User: The target is a winged helix-turn-helix transcriptional regulator from Flavobacteriaceae, possibly a single domain of it: MRYTYKNPENCPVTKIMSVVGGKWKFIILYIIRNSPKRFGQINQFIPSISNKVLTEQLRELEDDKIIQRRVLTDRIPVNVEYSLSAKGKQLVPLIELMGQLGENIS

The starting design is an 88-residue minibinder: DELVRLFEESLERFRDALKPFIEPDSADEFAEDARREFRELVGRNGGDMIRVLRILRDRAAASEEPAAQAYKVFVEAMLRIAERRAAQ

The predicted pose of the binder on its target:
Amino acid sequence: MRYTYKNPENCPVTKIMSVVGGKWKFIILYIIRNSPKRFGQINQFIPSISNKVLTEQLRELEDDKIIQRRVLTDRIPVNVEYSLSAKGKQLVPLIELMGQLGENIS
Amino acid sequence: DELVRLFEESLERFRDALKPFIEPDSADEFAEDARREFRELVGRNGGDMIRVLRILRDRAAASEEPAAQAYKVFVEAMLRIAERRAAQ
């Protein structure tokens, strides 16, 4: 049976749906779903992730415009925070469902 | 039983979570198709939830529908719950 998707030509639905299945990306999005987080705060929730892998995952999510990176210049040292973009916020109901089913944070 | 109820209740939430990405009538139709298939498999397999969920996972993995990829992940989550309960 054929279903009607929003924005089918760019296939952002396919990319967005694959994020839920990705081990690190889902966990990262779950961690930042309610408030911005710094790199170190995210890392604390996922002690098994290496700094290199976390950096790569955050960059990929930012490149896909699912998260946004904000540099706060009113502190020393300079704060960098990650939060959901408007596009990423559309994933919150799905992220919360999967979190409630107990799938996810290793 | 409890796992059947959990699956069907969670499927409704999955349907609603899809609506930002799929037209609402299509989300409803996807969930109705999934529920029908689930109930048929439960009946055919004597309520063996692990077997049912493995079949659903494999079918979702083979589908070309984008929604089926998210559904596969949902089914895998349900399968892990069923496996944990069986191990207790």
């Amino acid at each position: 049976m054929r279903y009607t998707y929003k924005n089918p030509e760019n296939c952002p639905v396919t990319k967005i749906m694959s994020v839920v299945g990705g081990k690190w990306k889902f966990i990262i999005l779950y961690i930042i779903r309610n408030s911005p987080k710094r790199f170190g705060q995210i890392n604390q929730f996922i002690p098994s992730i290496s700094n290199k892998v976390l950096t790569e995952q955050l960059r990929e999510l930012e490149d896909d415009k699912i998260i946004q990176r904000r540099v706060l210049t009113d502190r020393i040292p300079v704060n960098v925070e990650y939060s959901l973009s408007a596009k990423g916020k559309q994933l919150v109901p799905l992220i919360e469902l999967m979190g409630q089913l107990g799938e996810n944070i290793s | 039983d409890e796992l059947v109820r959990l699956f069907e209740e969670s499927l409704e939430r999955f349907r609603d979570a899809l609506k930002p990405f799929i037209e609402p009538d299509s989300a409803d139709e996807f969930a109705e198709d999934a529920r029908r298939e689930f109930r048929e498999l439960v009946g055919r397999n004597g309520g063996d939830m692990i077997r049912v969920l493995r079949i659903l996972r494999d079918r979702a993995a083979a589908s070309e529908e984008p929604a089926a990829q998210a559904y596969k992940v949902f089914v895998e989550a349900m399968l892990r719950i069923a496996e944990r309960r069986a191990a207790q």

How does it sit on the target?

Advisor: Every structure and effect here is predicted, with no binding measurements involved. Binder helix 1 lays F14 and A17 on the target patch formed by P93, L94 and L97, while helix 4 brings F74, A77 and I81 against target L101. The binder loop at F21 to E23 pairs backbones with target K6 and T4, and several binder side chains gather around target Y3 and Y5.

Each candidate makes a change to the parent sequence, meaning the best design so far.

User: Would F21I bind the target any differently from the starting design?

Advisor: No, predicted binding is essentially the same. In the binder loop, F21 touches target V13, I16, M17, Q90 and L91. Isoleucine keeps only V13 of these, adds target P12 and preserves the backbone hydrogen bond with K6. Binder P20, P66 and F74 gain contacts with target Q90, C11 and L97 respectively, which may offset losing the ring. The change is not kept.

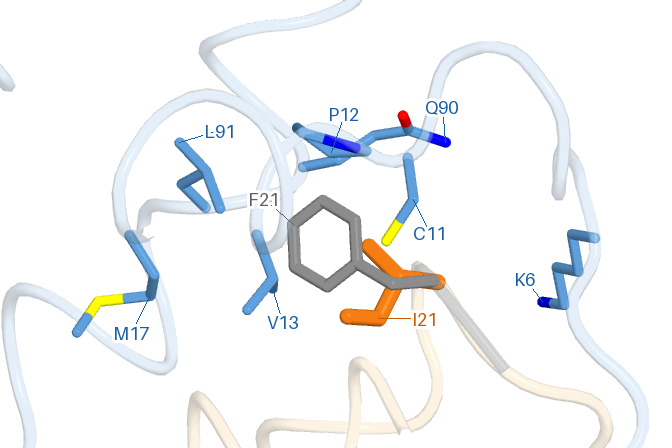
F21I near target K6, P12, V13 and M17, with the old side chain gray, the new one orange and target residues blue. Dashes in these pictures mark polar contacts in a single prediction; the discussion ignores those that don't recur across predictions.

User: What verdict would you give A17Y?

Advisor: Unfavourable; predicted binding drops sharply. A17, on binder helix 1, fits against target P93 and L94. The tyrosine variant has no reliable modelled placement, so its contacts are unknown, but a large ring plausibly cannot fit where a methyl group does. A17 stays.

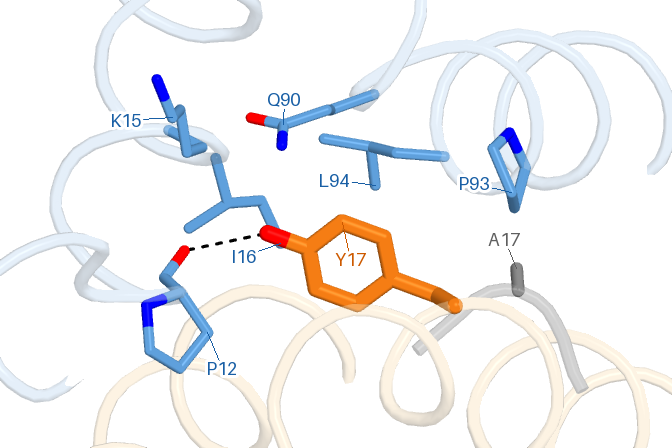
A17Y with target Q90, P93 and L94.

User: What is the expected binding outcome of S26F?

Advisor: Probably greatly diminished binding. S26, on binder helix 2, rests against target Y3 and hydrogen-bonds to the T4 backbone. Phenylalanine has no hydroxyl for that bond and adds considerable bulk. Either could be responsible, though the variant cannot be positioned with confidence. Serine is retained.

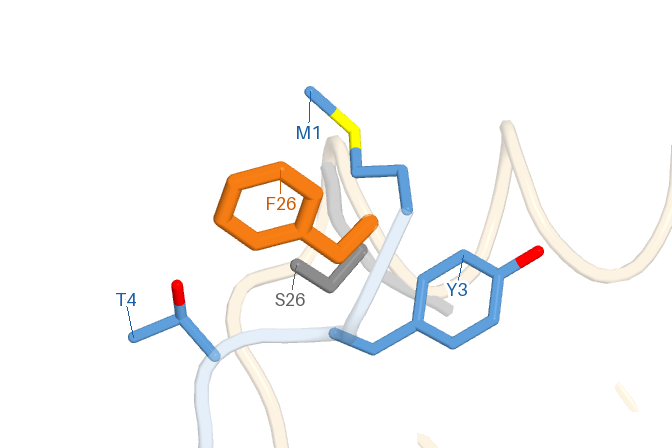
S26F beside target M1, Y3 and T4.

User: Does the V73P variant represent an improvement in binding?

Advisor: Yes, a predicted improvement, and it becomes the parent sequence. On binder helix 4, V73 touches target G21 and M98. Proline touches target V20 and G21 instead, and binder F74 gains target L97. Proline usually strains a helix, but here its compact ring may let the helix settle more favourably against the target.

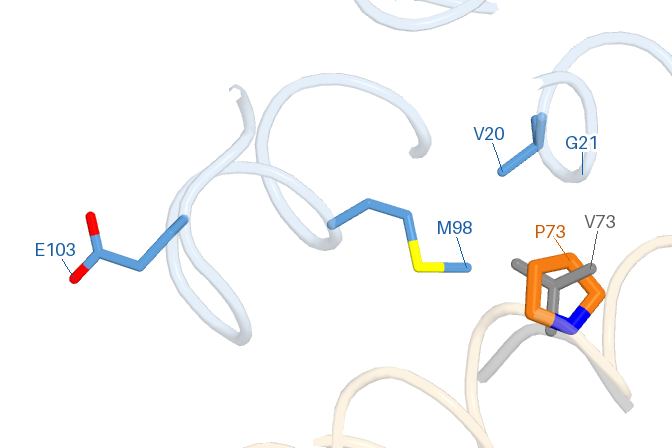
V73P with target V20, G21 and M98.

User: Does E29R improve complementarity at the interface?

Advisor: No, modelled binding is about unchanged. In the parent sequence, E29 on helix 2 forms a salt bridge with target R2 and leans on Y3. Arginine keeps the Y3 contact and hydrogen-bonds to the R2 backbone. Binder D33 loses its salt bridge to R2, and binder E65 loses contacts with target M1 and R2. The charge pairing may be worth little, or the new bond may compensate. E29 remains.

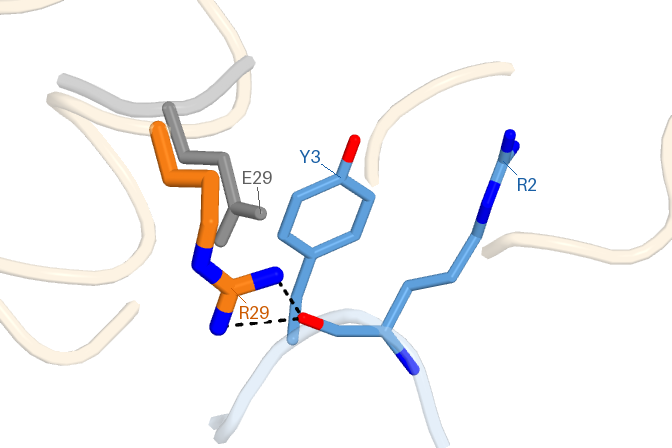
E29R next to target R2 and Y3.

User: Would Q69K bind any differently from the parent sequence?

Advisor: Yes, it is predicted to bind more strongly. Q69, on binder helix 4, touches only target M17, whereas lysine lies along T14, M17 and S18. No salt bridge appears, so the benefit probably comes from its long side chain covering more of the target helix. The parent sequence now carries Q69K/V73P.

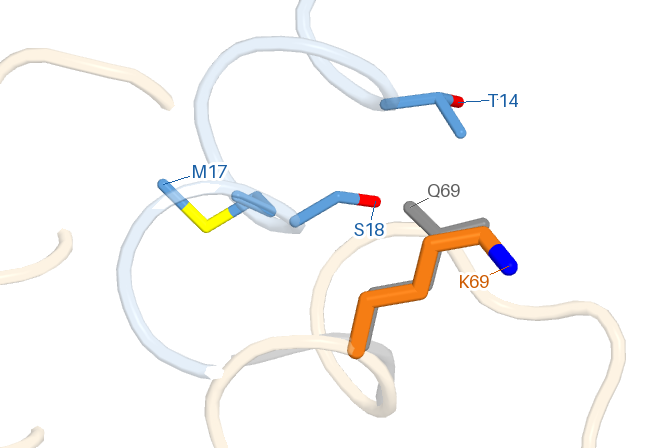
Q69K alongside target T14, M17 and S18.

User: What is your verdict on F14M?

Advisor: Unfavourable; computed binding goes down a long way. F14, on binder helix 1, sits against target L94 and L97, which methionine only grazes. Binder F74 also loses L97, and binder F21 and K69 lose target M17, although binder I81 gains target I105. A flexible chain seems a poor substitute for the flat ring, so F14 stays.

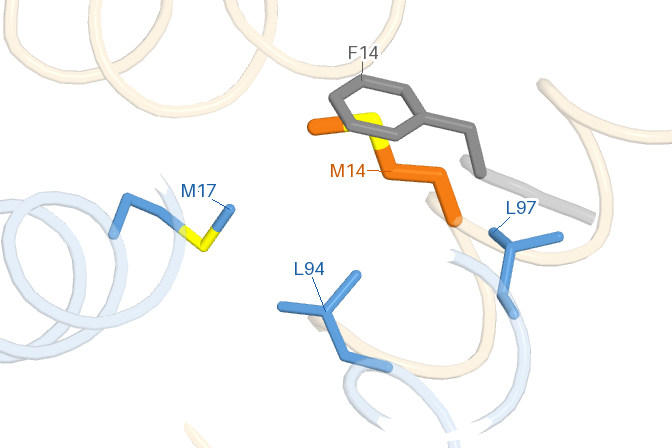
F14M with target M17, L94 and L97.

User: What outcome would you expect from F21G?

Advisor: Probably much weaker binding. The binder loop keeps its backbone bond with target K6, but the ring's contacts with target I16, M17, Q90 and L91 vanish, and binder P73 loses target G21. Backbone pairing alone appears insufficient, and glycine may also loosen the loop. The candidate is dropped.

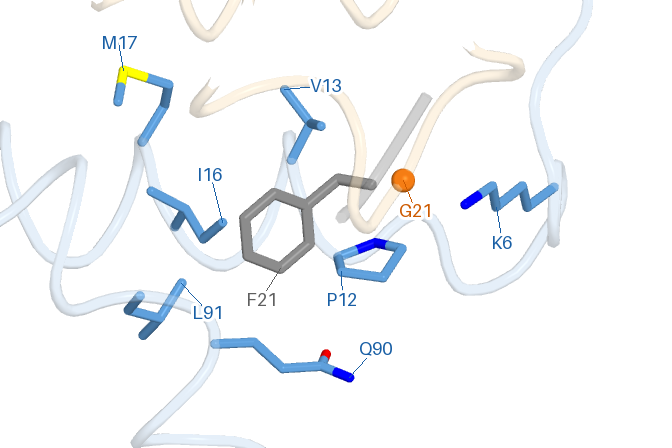
F21G among target K6, I16, M17, Q90 and L91.

User: Is the F14W variant an improvement?

Advisor: No, it is a predicted regression and is not carried forward. Although larger than phenylalanine, tryptophan makes only marginal contact with target L94 and L97. Binder A70 also loses target M17, and binder F74 loses L97. The setback is milder than with methionine, suggesting that an aromatic ring helps but its shape matters too.

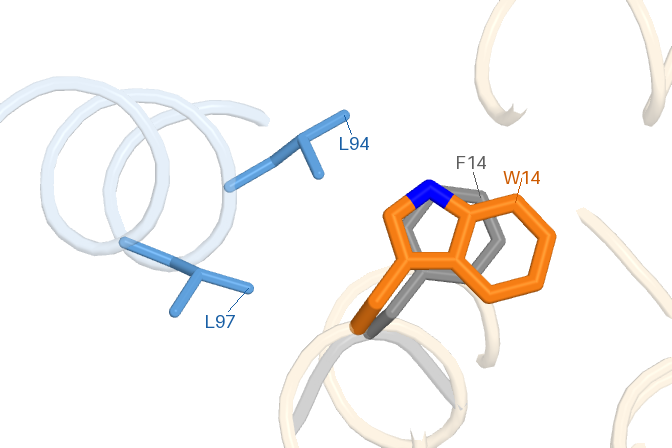
F14W beside target L94 and L97.

User: Does F74Y make the interface more complementary?

Advisor: No, predicted binding worsens greatly. F74, on binder helix 4, spans target L97 and L101, while tyrosine keeps only L97. Among other shifts, binder M78 picks up L101, but binder F14 loses L97 and binder L18 loses target M17. The added hydroxyl is probably hard to accommodate among these leucines. Phenylalanine stays.

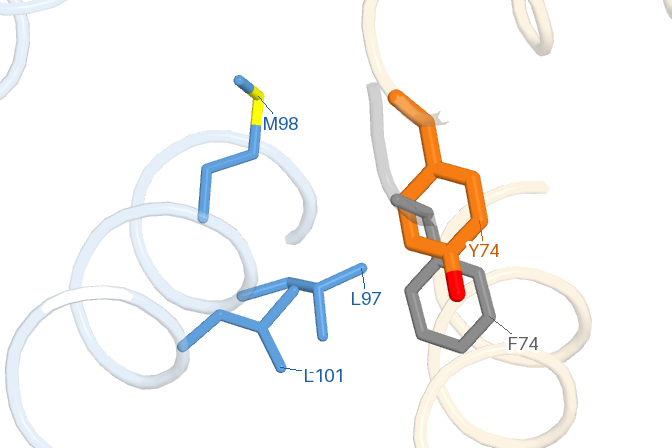
F74Y with target L97, M98 and L101.

User: Would P66E make any difference to binding?

Advisor: Yes, it is expected to bind more weakly. P66, at the start of binder helix 4, touches target M1, Y5, V13 and T14. Glutamate stays against Y5 and T14 and adds hydrogen bonds to both, but gives up M1 and V13, while binder A70 loses target M17. The polar bonds apparently do not repay the lost nonpolar contact and rigidity, so P66 is kept.

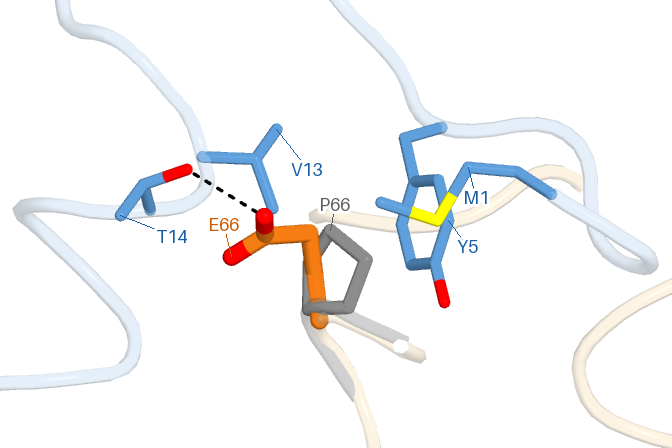
P66E among target M1, Y5, V13 and T14.

User: How would you judge F14I?

Advisor: Unfavourable; modelled binding falls steeply. Isoleucine holds target L97 but loses L94, and binder F74 again loses L97. New contacts from binder L6 to target L101 and binder E65 to target Y5 do not rescue it. The shorter, branched side chain seems unable to bridge both leucines. The parent sequence stands.

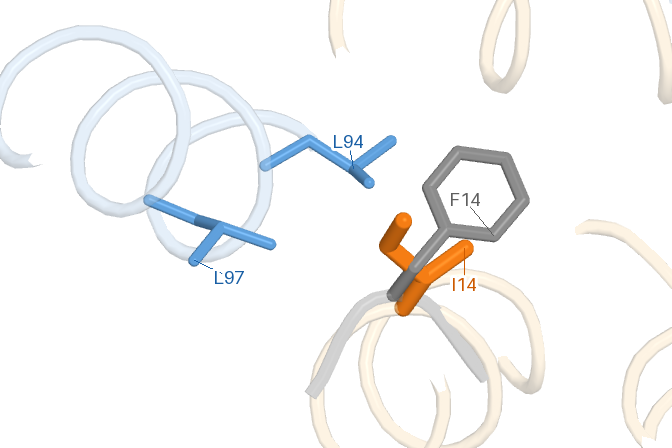
F14I near target L94 and L97.

User: What is the likely outcome of E65W?

Advisor: Probably severely diminished binding. E65, in the binder loop before helix 4, touches target M1, R2 and Y3 and hydrogen-bonds to Y5 and the R2 backbone. Tryptophan retains only the M1 and Y3 contacts. Binder I22 gains target T4, but binder A67 and P73 lose packing against target Y5 and V20. The carboxylate likely helps organise the target's N-terminal loop, and it is kept.

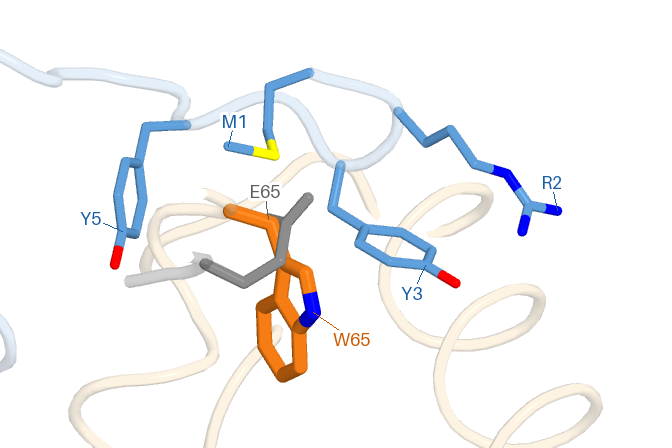
E65W with target M1, R2, Y3 and Y5.

User: Does F14G represent an improvement?

Advisor: No, a large predicted regression, so it is set aside. Glycine removes the binder side chain that covers target L94 and L97, and it tends to destabilise helices. Both effects could contribute, but there is no trustworthy bound arrangement from which to read new contacts.

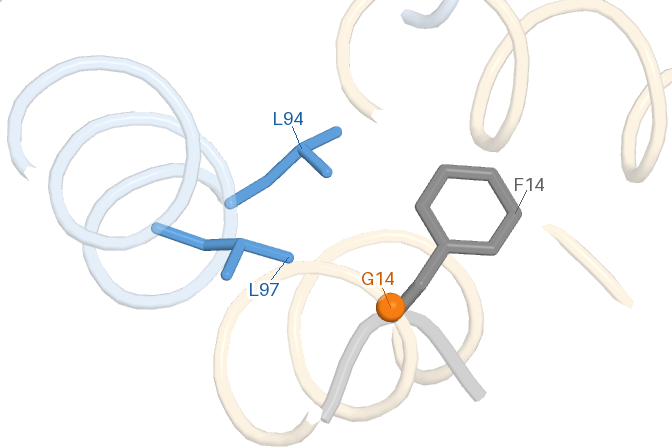
F14G laid onto the parent sequence's pose, with target L94 and L97.

User: Does R84K improve the fit to the target?

Advisor: No, computed binding is about the same. R84, near the end of binder helix 4, touches target I105, while lysine merely brushes N104. This peripheral contact seems to contribute little. The parent sequence keeps arginine.

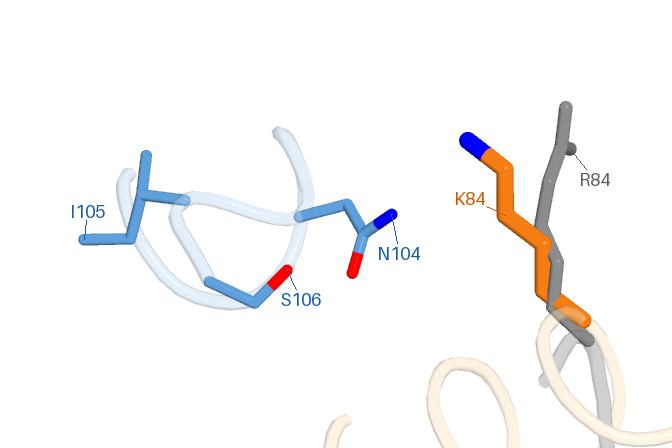
R84K near target N104, I105 and S106.

User: Would F21L bind differently from the parent sequence?

Advisor: Yes, far more weakly in the prediction, so F21 stays. Leucine keeps the backbone bond with target K6 and contacts with Q90 and L91, but loses I16 and M17. Binder L18 loses M17 too. Isoleucine may be tolerated because it gains compensating contacts, which leucine and glycine do not. However, F21I is a change to the starting design, so the comparison is imperfect.

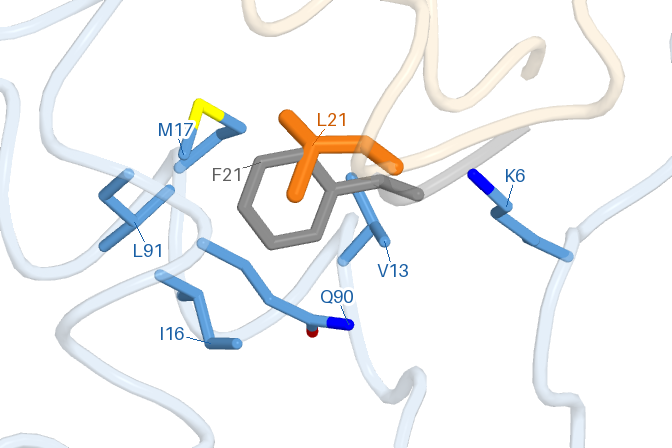
F21L with target K6, I16, M17, Q90 and L91.

User: What verdict does P24W get?

Advisor: Unfavourable; predicted binding goes down, and the change is not kept. At this position on binder helix 2, both residues hardly reach target K6, so direct contacts do not explain the result. Binder L18 and A70 both lose target M17, hinting that proline helps set the binder's shape.

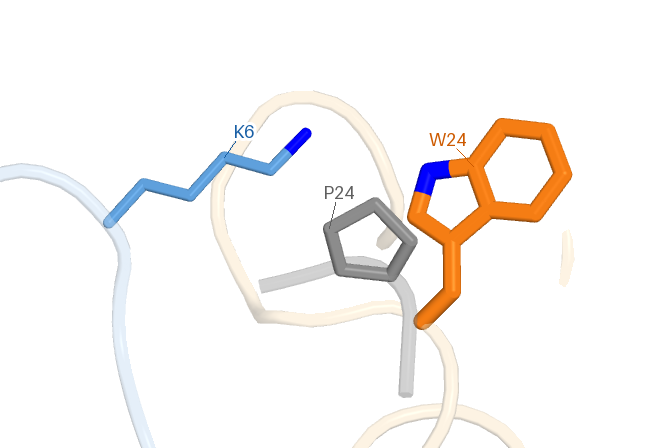
P24W beside target K6.

User: Which design comes out best overall?

Advisor: Q69K/V73P, which has a confidently modelled interface and is predicted to bind far better than the starting design.

Its sequence is: DELVRLFEESLERFRDALKPFIEPDSADEFAEDARREFRELVGRNGGDMIRVLRILRDRAAASEEPAAKAYKPFVEAMLRIAERRAAQ

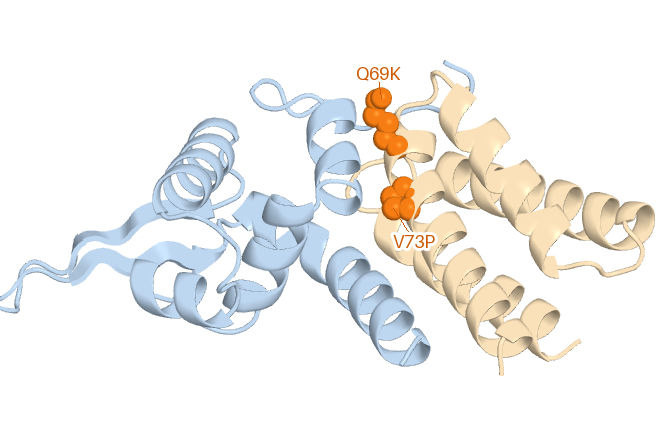
The whole final complex, with the target pale blue, the binder pale orange and the Q69K/V73P side chains as orange spheres.

User: What does this target want from a binder?

Advisor: The predictions favour closely fitted nonpolar side chains over target L94, L97 and L101: phenylalanine at binder positions 14 and 74, with a small residue at 17. Along the target helix from T14 to G21, they favour a long lysine at binder 69 and a compact proline at 73. Binder 21 needs hydrophobic contact as well as backbone pairing; phenylalanine supplies it, and of the replacements tried only isoleucine matches it, in the starting design.

At the target's N-terminal loop, they favour keeping the hydrogen bonds of binder S26 and E65, along with the prolines at 24 and 66. Binder 29 tolerates arginine, and 84 tolerates lysine. The changes predicted to cost binding, and so to avoid, are bulky aromatics at binder 17, 24, 26 or 65, a hydroxyl on F74, glutamate at 66, glycine or leucine at 21, and replacing F14, even with another hydrophobic residue.